Researcher: A tyrosine on a loop marks this site, near some hydrophobic strand residues and the chain's tail. The target is a heavy metal-binding domain-containing protein from Methanomassiliicoccales, and the binder is an 85-residue minibinder.

Target: MIVTTTKEVPGRNYMIIGIAKGTGGGEERKKSVSEYCDEAISDLEDCARQMYADAVVAVSFSVTETGGEKHRRCQVLAYGTAVSFLDR

Starting design: GRRRALLLMLNRDTGESLQLEADFDDPDFERRIPVQADFVGTVALKLAVRDEDGNTEPYPATIDARSRADSRRAALALIREARAQ

Modelled complex:
């Protein structure tokens, strides 16, 4: 599945299906922020597949860190526009 | 398990569109196609059918619809094609 931060996939005709969302997160000492972002993207892809989407465009991330030095946690939200290509 | 399907229709001349998700194995699936789906113009269609394993198979078409009947006939043709697989 194509997942991109760009507003569209050039050269493809598409229909907007809806908003796809995914989450990741946990203790910062257990995984990197990048790894939690990967979880959020994987969750977003699952959401988009349930919607019959072929791609998610205009993807953005929101990263929040909470807690003190010894128990710092990372929370990641990924979201974007789920689209279906009409030519295949 | 039963299959689900998404029917997409877009009138490329006007931007008017339709999305219909329903149980594809329901014998009344064809009756769920709305009457207002009779687009006239250059109409892009796609029927996406999800099987019991979660795999989705697309059935796309583009037609020059000269009447409401043309658009509906094209949608029914995609359904017929998908059921023949």
């Amino acid at each position: 599945m194509i997942v991109t931060t760009t507003k569209e996939v050039p050269g493809r005709n598409y229909m907007i299906i809806g908003i796809a969302k995914g989450t990741g997160g946990g203790e910062e000492r257990k995984k990197s922020v990048s790894e939690y972002c990967d979880e959020a993207i994987s969750d977003l892809e699952d959401c988009a597949r349930q919607m019959y989407a072929d791609a998610v465009v205009a993807v953005s991330f929101s990263v929040t860190e909470t807690g003190g030095e010894k128990h710092r946690r990372c929370q990641v939200l990924a979201y974007g526009t789920a689209v279906s290509f009409l030519d295949r | 398990g039963r299959r689900r399907a998404l029917l997409l229709m877009l009138n490329r001349d006007t931007g008017e569109s339709l999305q219909l998700e329903a149980d594809f194995d329901d014998p009344d699936f064809e009756r769920r196609i709305p009457v207002q789906a009779d687009f006239v113009g250059t109409v892009a269609l796609k029927l996406a059918v999800r099987d019991e394993d979660g795999n989705t198979e697309p059935y796309p078409a583009t037609i020059d619809a000269r009447s409401r009947a043309d658009s509906r006939r094209a949608a029914l043709a995609l359904i017929r094609e998908a059921r023949a697989q």

How do they meet?

Modeller: The structures and binding changes here are all computed, and none is an experimental observation. That tyrosine, the target's Y52, touches the binder's L6, R50 and T56. The binder's L8, L10, S17, Q19 and A44 cover the target's M15, I17 and L86. Binder K46 forms a salt bridge with target D54 and hydrogen bonds to S84 and the backbone of F85 and R88.

Researcher: What happens with Q to Y at position 19, E to P at 21, P to A at 34 and R to E at 68?

Modeller: This variant is predicted to bind worse, with no reliable placement on the target. Q19, on the binder's second strand, hydrogen bonds to the backbone of target I16, which tyrosine may not manage. Proline could also distort that strand near Y52. The other edits are in helices without steady target contact, and no single edit can be blamed.

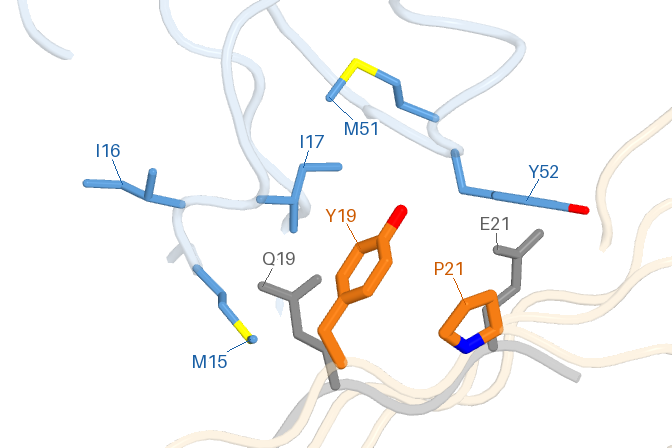
Q to Y at position 19 and E to P at 21 near target M15, I16, I17 and Y52, with old side chains gray, new ones orange and the target blue. Here and below, any dashes link polar atoms that lie close in one sampled model; the discussion ignores those that don't recur across predictions.

Researcher: And L to I at position 6, L to F at 45, A to V at 48 and R to Y at 50?

Modeller: They are expected to reduce affinity sharply, and the arrangement of the complex becomes uncertain. Binder L6 and R50 both rest against target Y52, and R50 hydrogen bonds to the backbone of R49, at a helix end. Tyrosine may lack the flexible reach for that. Positions 45 and 48 only graze the target beforehand.

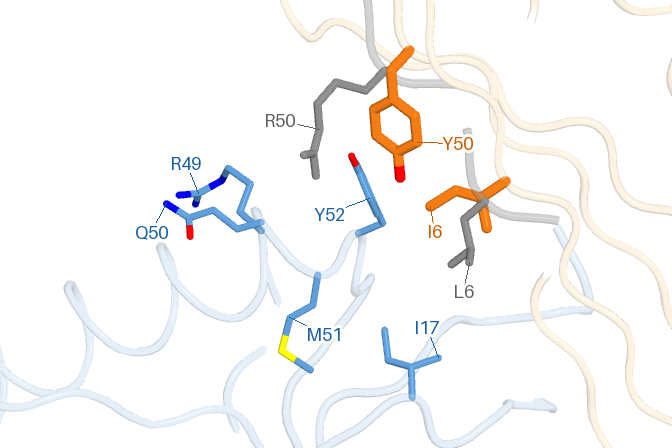
R to Y at position 50 and L to I at 6, beside target R49, Q50 and Y52.

Researcher: What about E to Y at position 21 with P to R at 34?

Modeller: The pair is predicted to improve binding and becomes the working design. Where glutamate only brushes target Y52, the binder's Y21 lies against M51 and Y52 and hydrogen bonds to the M51 backbone. Binder R4 gains a backbone hydrogen bond to Y52, while R50 loses contact with Q50. The added aromatic surface plausibly helps, though R34 could contribute from outside the interface.

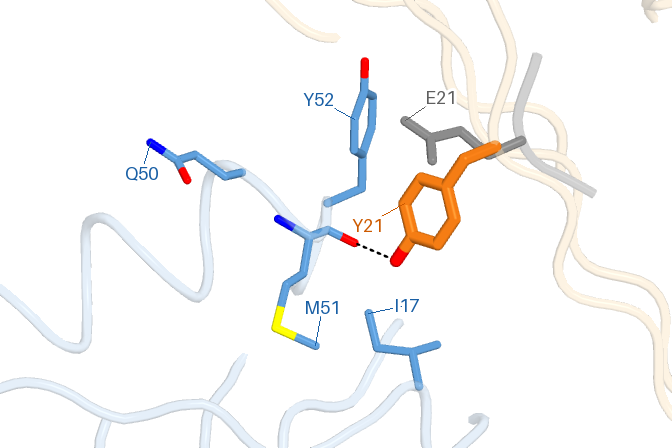
E to Y at position 21, with target Q50, M51 and Y52.

Researcher: What does M to F at position 9 do?

Modeller: It is expected to hurt badly, leaving no dependable binding geometry. M9 hardly reaches target M15, so contacts don't explain this. It sits between L8 and L10 on the first strand, and a rigid ring might disturb the fold supporting them.

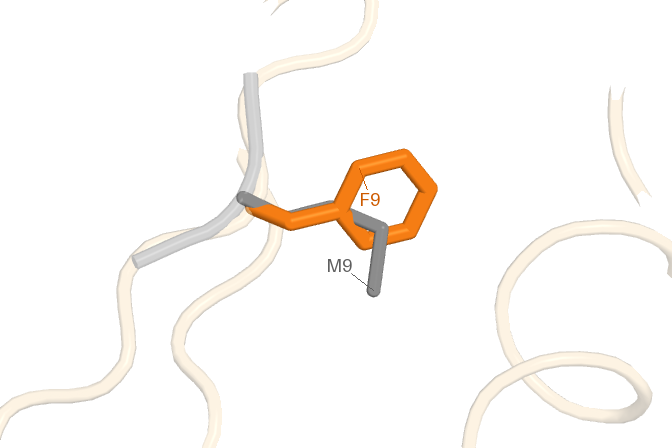
M to F at position 9, overlaid on the earlier pose, with no target residue close enough to draw.

Researcher: How about Q to R at position 19 with A to N at 48?

Modeller: That variant is predicted to bind far worse, and its position is unresolved. In the working design, binder Q19 touches target I17 and hydrogen bonds to its backbone, while A48 touches Y52. Long, charged arginine may suit the hydrophobic I17 surroundings poorly, but this variant cannot separate the edits.

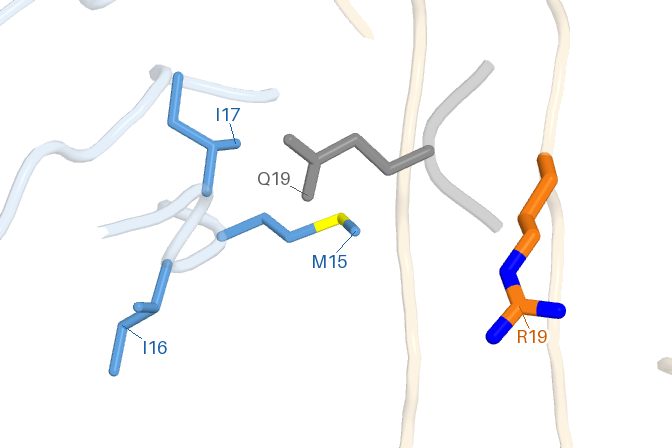
Q to R at position 19, overlaid on the earlier pose beside target M15, I16 and I17.

Researcher: And S to D at position 17 with R to Q at 50?

Modeller: Together they are predicted to impair binding severely, with no trustworthy complex. Binder S17 sits against target M15, an unfavorable neighbor for a negative charge. Glutamine at 50 is shorter than arginine and neutral, so it may miss the R49 backbone. Either could matter.

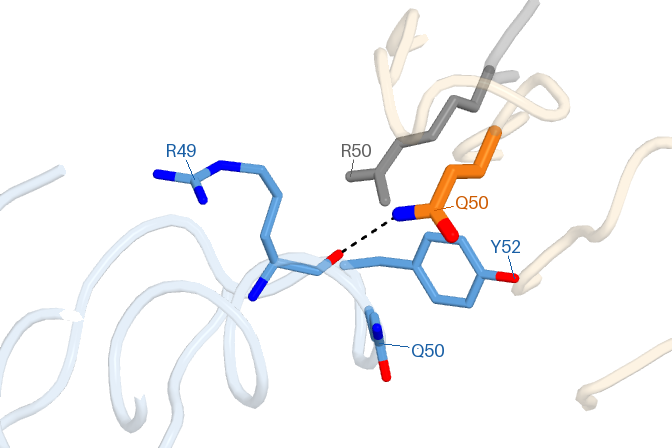
R to Q at position 50, near target R49, Q50 and Y52.

Researcher: Take R to G at position 4, L to Q at 10, Q to N at 19 and K to R at 46.

Modeller: A large drop in affinity is predicted, and the binder finds no settled placement. All these positions contact the target beforehand. Glycine could loosen the backbone that bonds to Y52, glutamine puts a polar group by L86, asparagine shortens the reach to I17, and arginine may not fit lysine's niche at D54, S84 and F85.

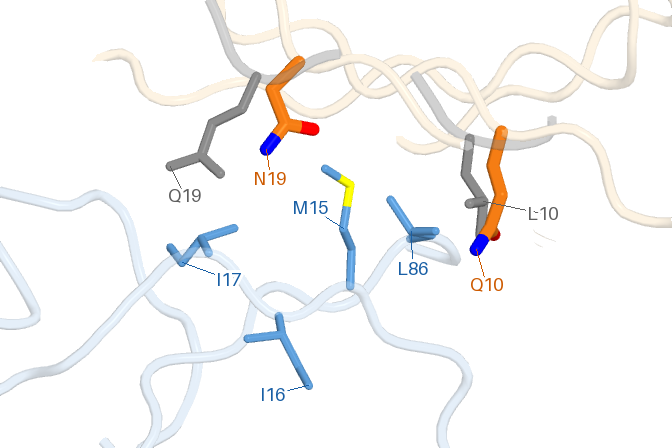
Q to N at position 19 and L to Q at 10, overlaid on the earlier pose with target M15, I16, I17 and L86.

Researcher: What of L to F at position 20, Y to E at 21, A to N at 48 and P to F at 60?

Modeller: These are expected to enhance affinity, and all carry into the working design. On the fourth strand, P60 touches only target D87, whereas F60 spreads across L86, D87 and R88. That broader cover may explain the gain, though it isn't isolated. N48 keeps the Y52 contact and F20 makes no steady contact. Restoring E21 gives up the tyrosine's contacts, and R4 loses its bond, but binder Q19 regains M15 and the I16 backbone, and R50 bonds to the Q50 backbone. N48's presence here also casts more suspicion on R19 in the earlier pair.

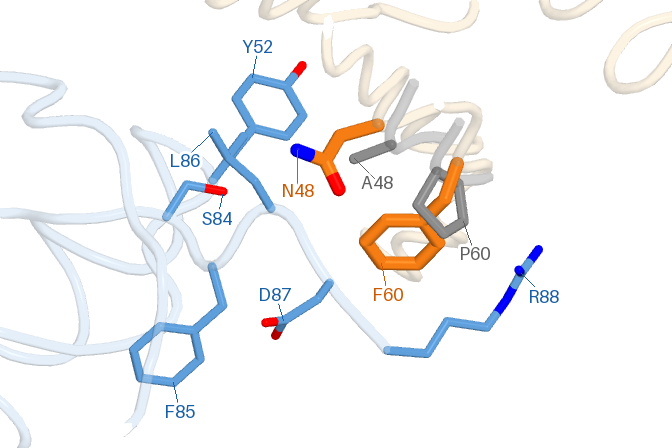
P to F at position 60 and A to N at 48, with target Y52, L86, D87 and R88.

Researcher: What follows from A to T at position 5, L to F at 8, L to I at 10 and F to W at 60?

Modeller: Binding is predicted to be much worse, with no credible docked arrangement. Binder L8, L10 and F60 all meet target L86, so enlarging or rebranching them together may spoil a shared fit. A5 only skims Y52.

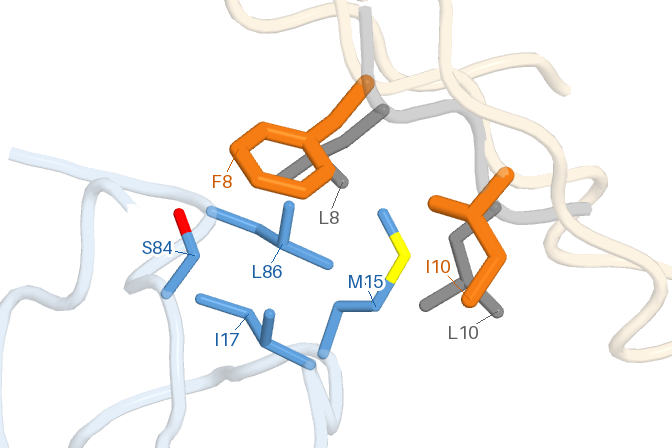
L to F at position 8 and L to I at 10, facing target M15, I17 and L86.

Researcher: And L to I at position 8 with E to D at 21?

Modeller: This is expected to hurt considerably. I8 keeps target M15 but loses L86, D21 loses the faint touch on Y52, and binder Q19 no longer bonds to the I16 and I17 backbone. Isoleucine branches nearer the main chain than leucine, which may keep it from spanning the patch.

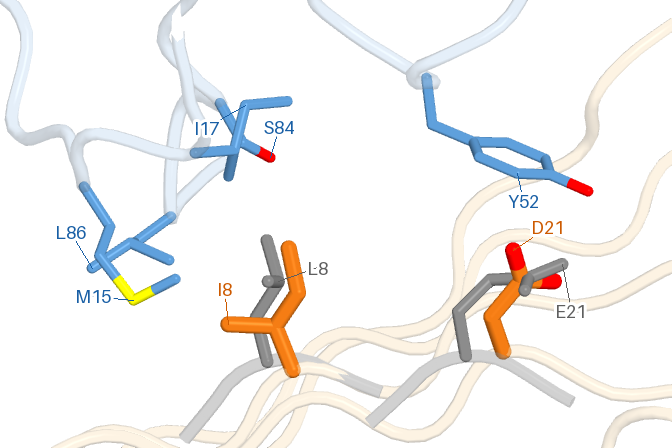
L to I at position 8 and E to D at 21, with target M15, Y52 and L86.

Researcher: What about N to K at position 48?

Modeller: It is predicted to impair binding. K48 keeps the Y52 contact and adds a hydrogen bond to its backbone and a salt bridge with target D54. Binder E21 also settles against Y52, while T56 leaves it. The contacts don't readily explain the loss, although K46 already pairs with D54 and another lysine may crowd it.

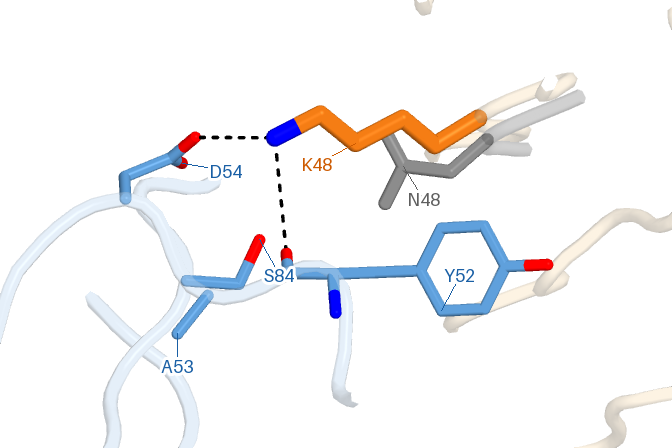
N to K at position 48, beside target Y52 and D54.

Researcher: How does L to V at position 6 with L to Y at 8 fare?

Modeller: The variant is predicted to bind far worse. V6 still touches target Y52. Y8 keeps M15, reaches I17 and S84 and bonds to the M51 backbone, but abandons L86. Binder Q19 loses M15 and its I16 bond, and R50 its Q50 bond. The ring may be displacing its neighbors.

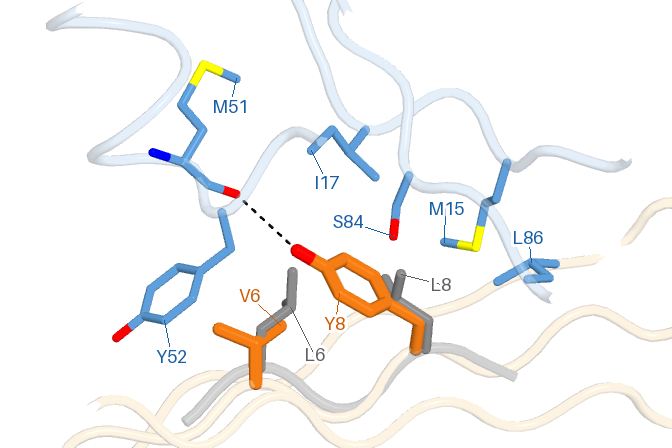
L to Y at position 8 and L to V at 6, with target M15, I17, M51, Y52 and L86.

Researcher: Consider R to A at position 4, Q to M at 19, K to T at 46 and R to W at 50.

Modeller: They are expected to reduce affinity greatly, and no pose can be trusted. R4 has little contact by now, but the others hydrogen bond to the target's backbone. Methionine lacks Q19's amide, threonine lacks K46's reach and charge for D54, and tryptophan is a rigid substitute for R50 at R49 and Q50.

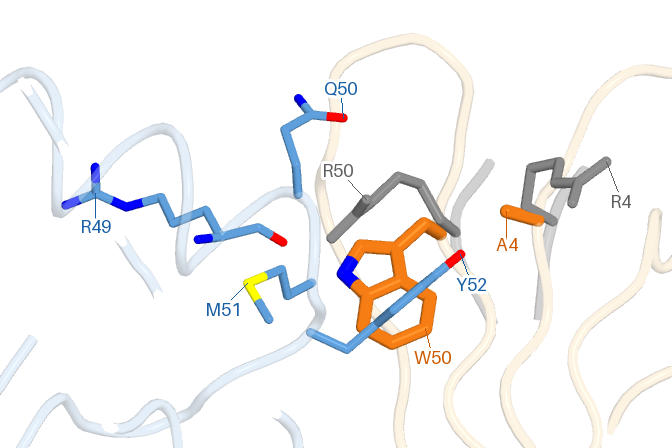
R to W at position 50 and R to A at 4, overlaid on the earlier pose near target R49, Q50 and Y52.

Researcher: And L to F at position 8 with L to M at 10?

Modeller: The pair is expected to hurt. F8 touches target M15, I17, Y52 and S84, and M10 touches M15, but both give up L86. Binder Q19 loses M15 and its backbone bonds. Binder E57 and P58 gain a salt bridge and a backbone hydrogen bond to R88, which apparently don't compensate.

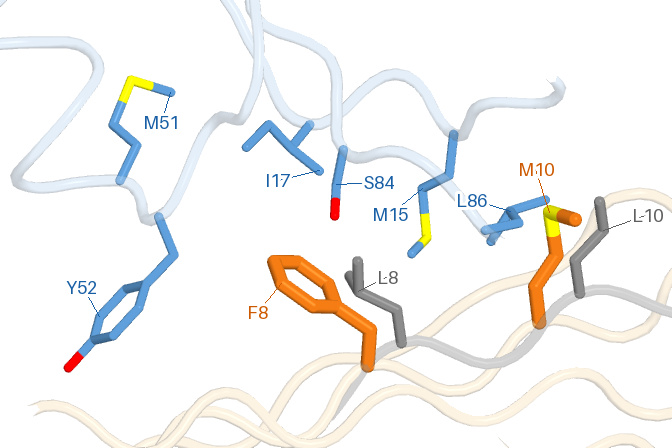
L to F at position 8 and L to M at 10, with target M15, I17, Y52 and L86.

Researcher: What about L to Y at position 18 with R to K at 50?

Modeller: Predicted binding is essentially unchanged, so the working design stays. Y18, like leucine, only grazes target M15. K50 retains Y52 and the Q50 backbone bond, but loses the R49 bond and the snug fit against Q50. Binder E21 gains a hydrogen bond to Y52, while Q19 loses its bond to I17. A long, positive side chain seems adequate at 50.

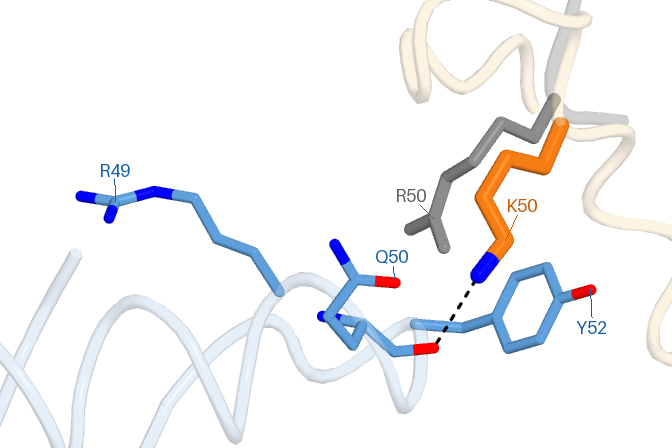
R to K at position 50, with target R49, Q50 and Y52.

Researcher: And I to V at position 79?

Modeller: It is predicted to improve binding and joins the working design. Neither side chain, in the binder's second helix, steadily contacts the target. Binder E21 now rests on and hydrogen bonds to Y52, while Q19 loses its I17 bond. The same shifts accompany the preceding variant without benefit, so the cause is unclear.

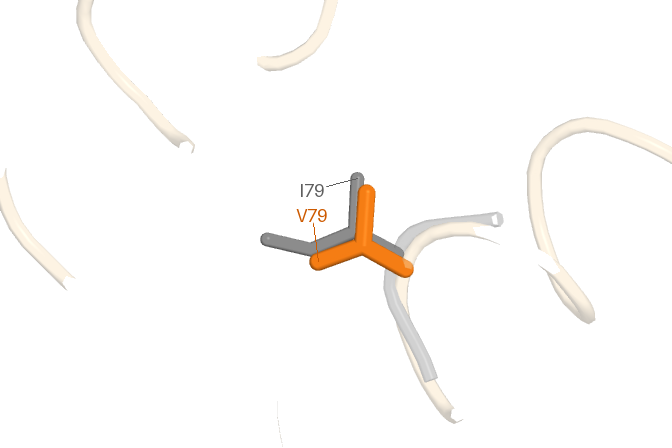
I to V at position 79, with no target residue close enough to draw.

Researcher: Which design is best overall?

Modeller: This last one, which is predicted to bind far better than the start, with a confidently modelled interface. It carries F20, R34, N48, F60 and V79.

Final design: GRRRALLLMLNRDTGESLQFEADFDDPDFERRIRVQADFVGTVALKLNVRDEDGNTEPYFATIDARSRADSRRAALALVREARAQ

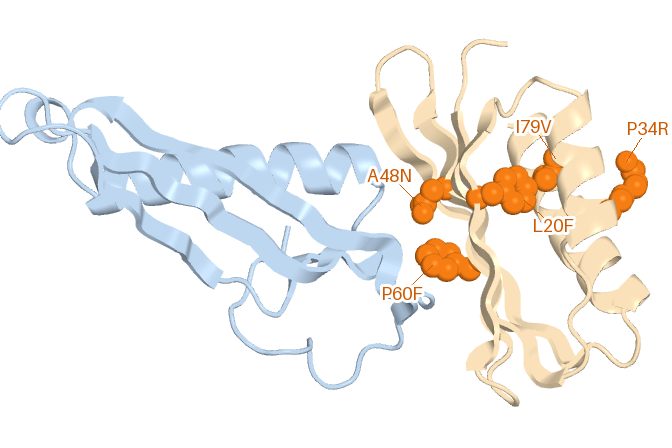
The final complex, with the target pale blue, the binder pale orange and side chains that differ from the start as orange spheres.

Researcher: So what does this target want from a binder?

Modeller: The predictions favor leucines at binder positions 8 and 10 over the target's M15, I17 and L86, with phenylalanine at 60 covering L86 through R88. They favor glutamine at 19 for the I16 backbone, lysine at 46 for D54, S84 and F85, and arginine or lysine at 50 for the helix end. Target Y52 is best surrounded by L6, E21, N48, T56 and the residue at 50.

They disfavor aromatic rings or isoleucine at 8, a negative charge at 17, and replacing Q19 or K46, though those lessons come from combined edits. Phenylalanine at 9 and lysine at 48 are each predicted to hurt alone, the lysine despite adding contacts.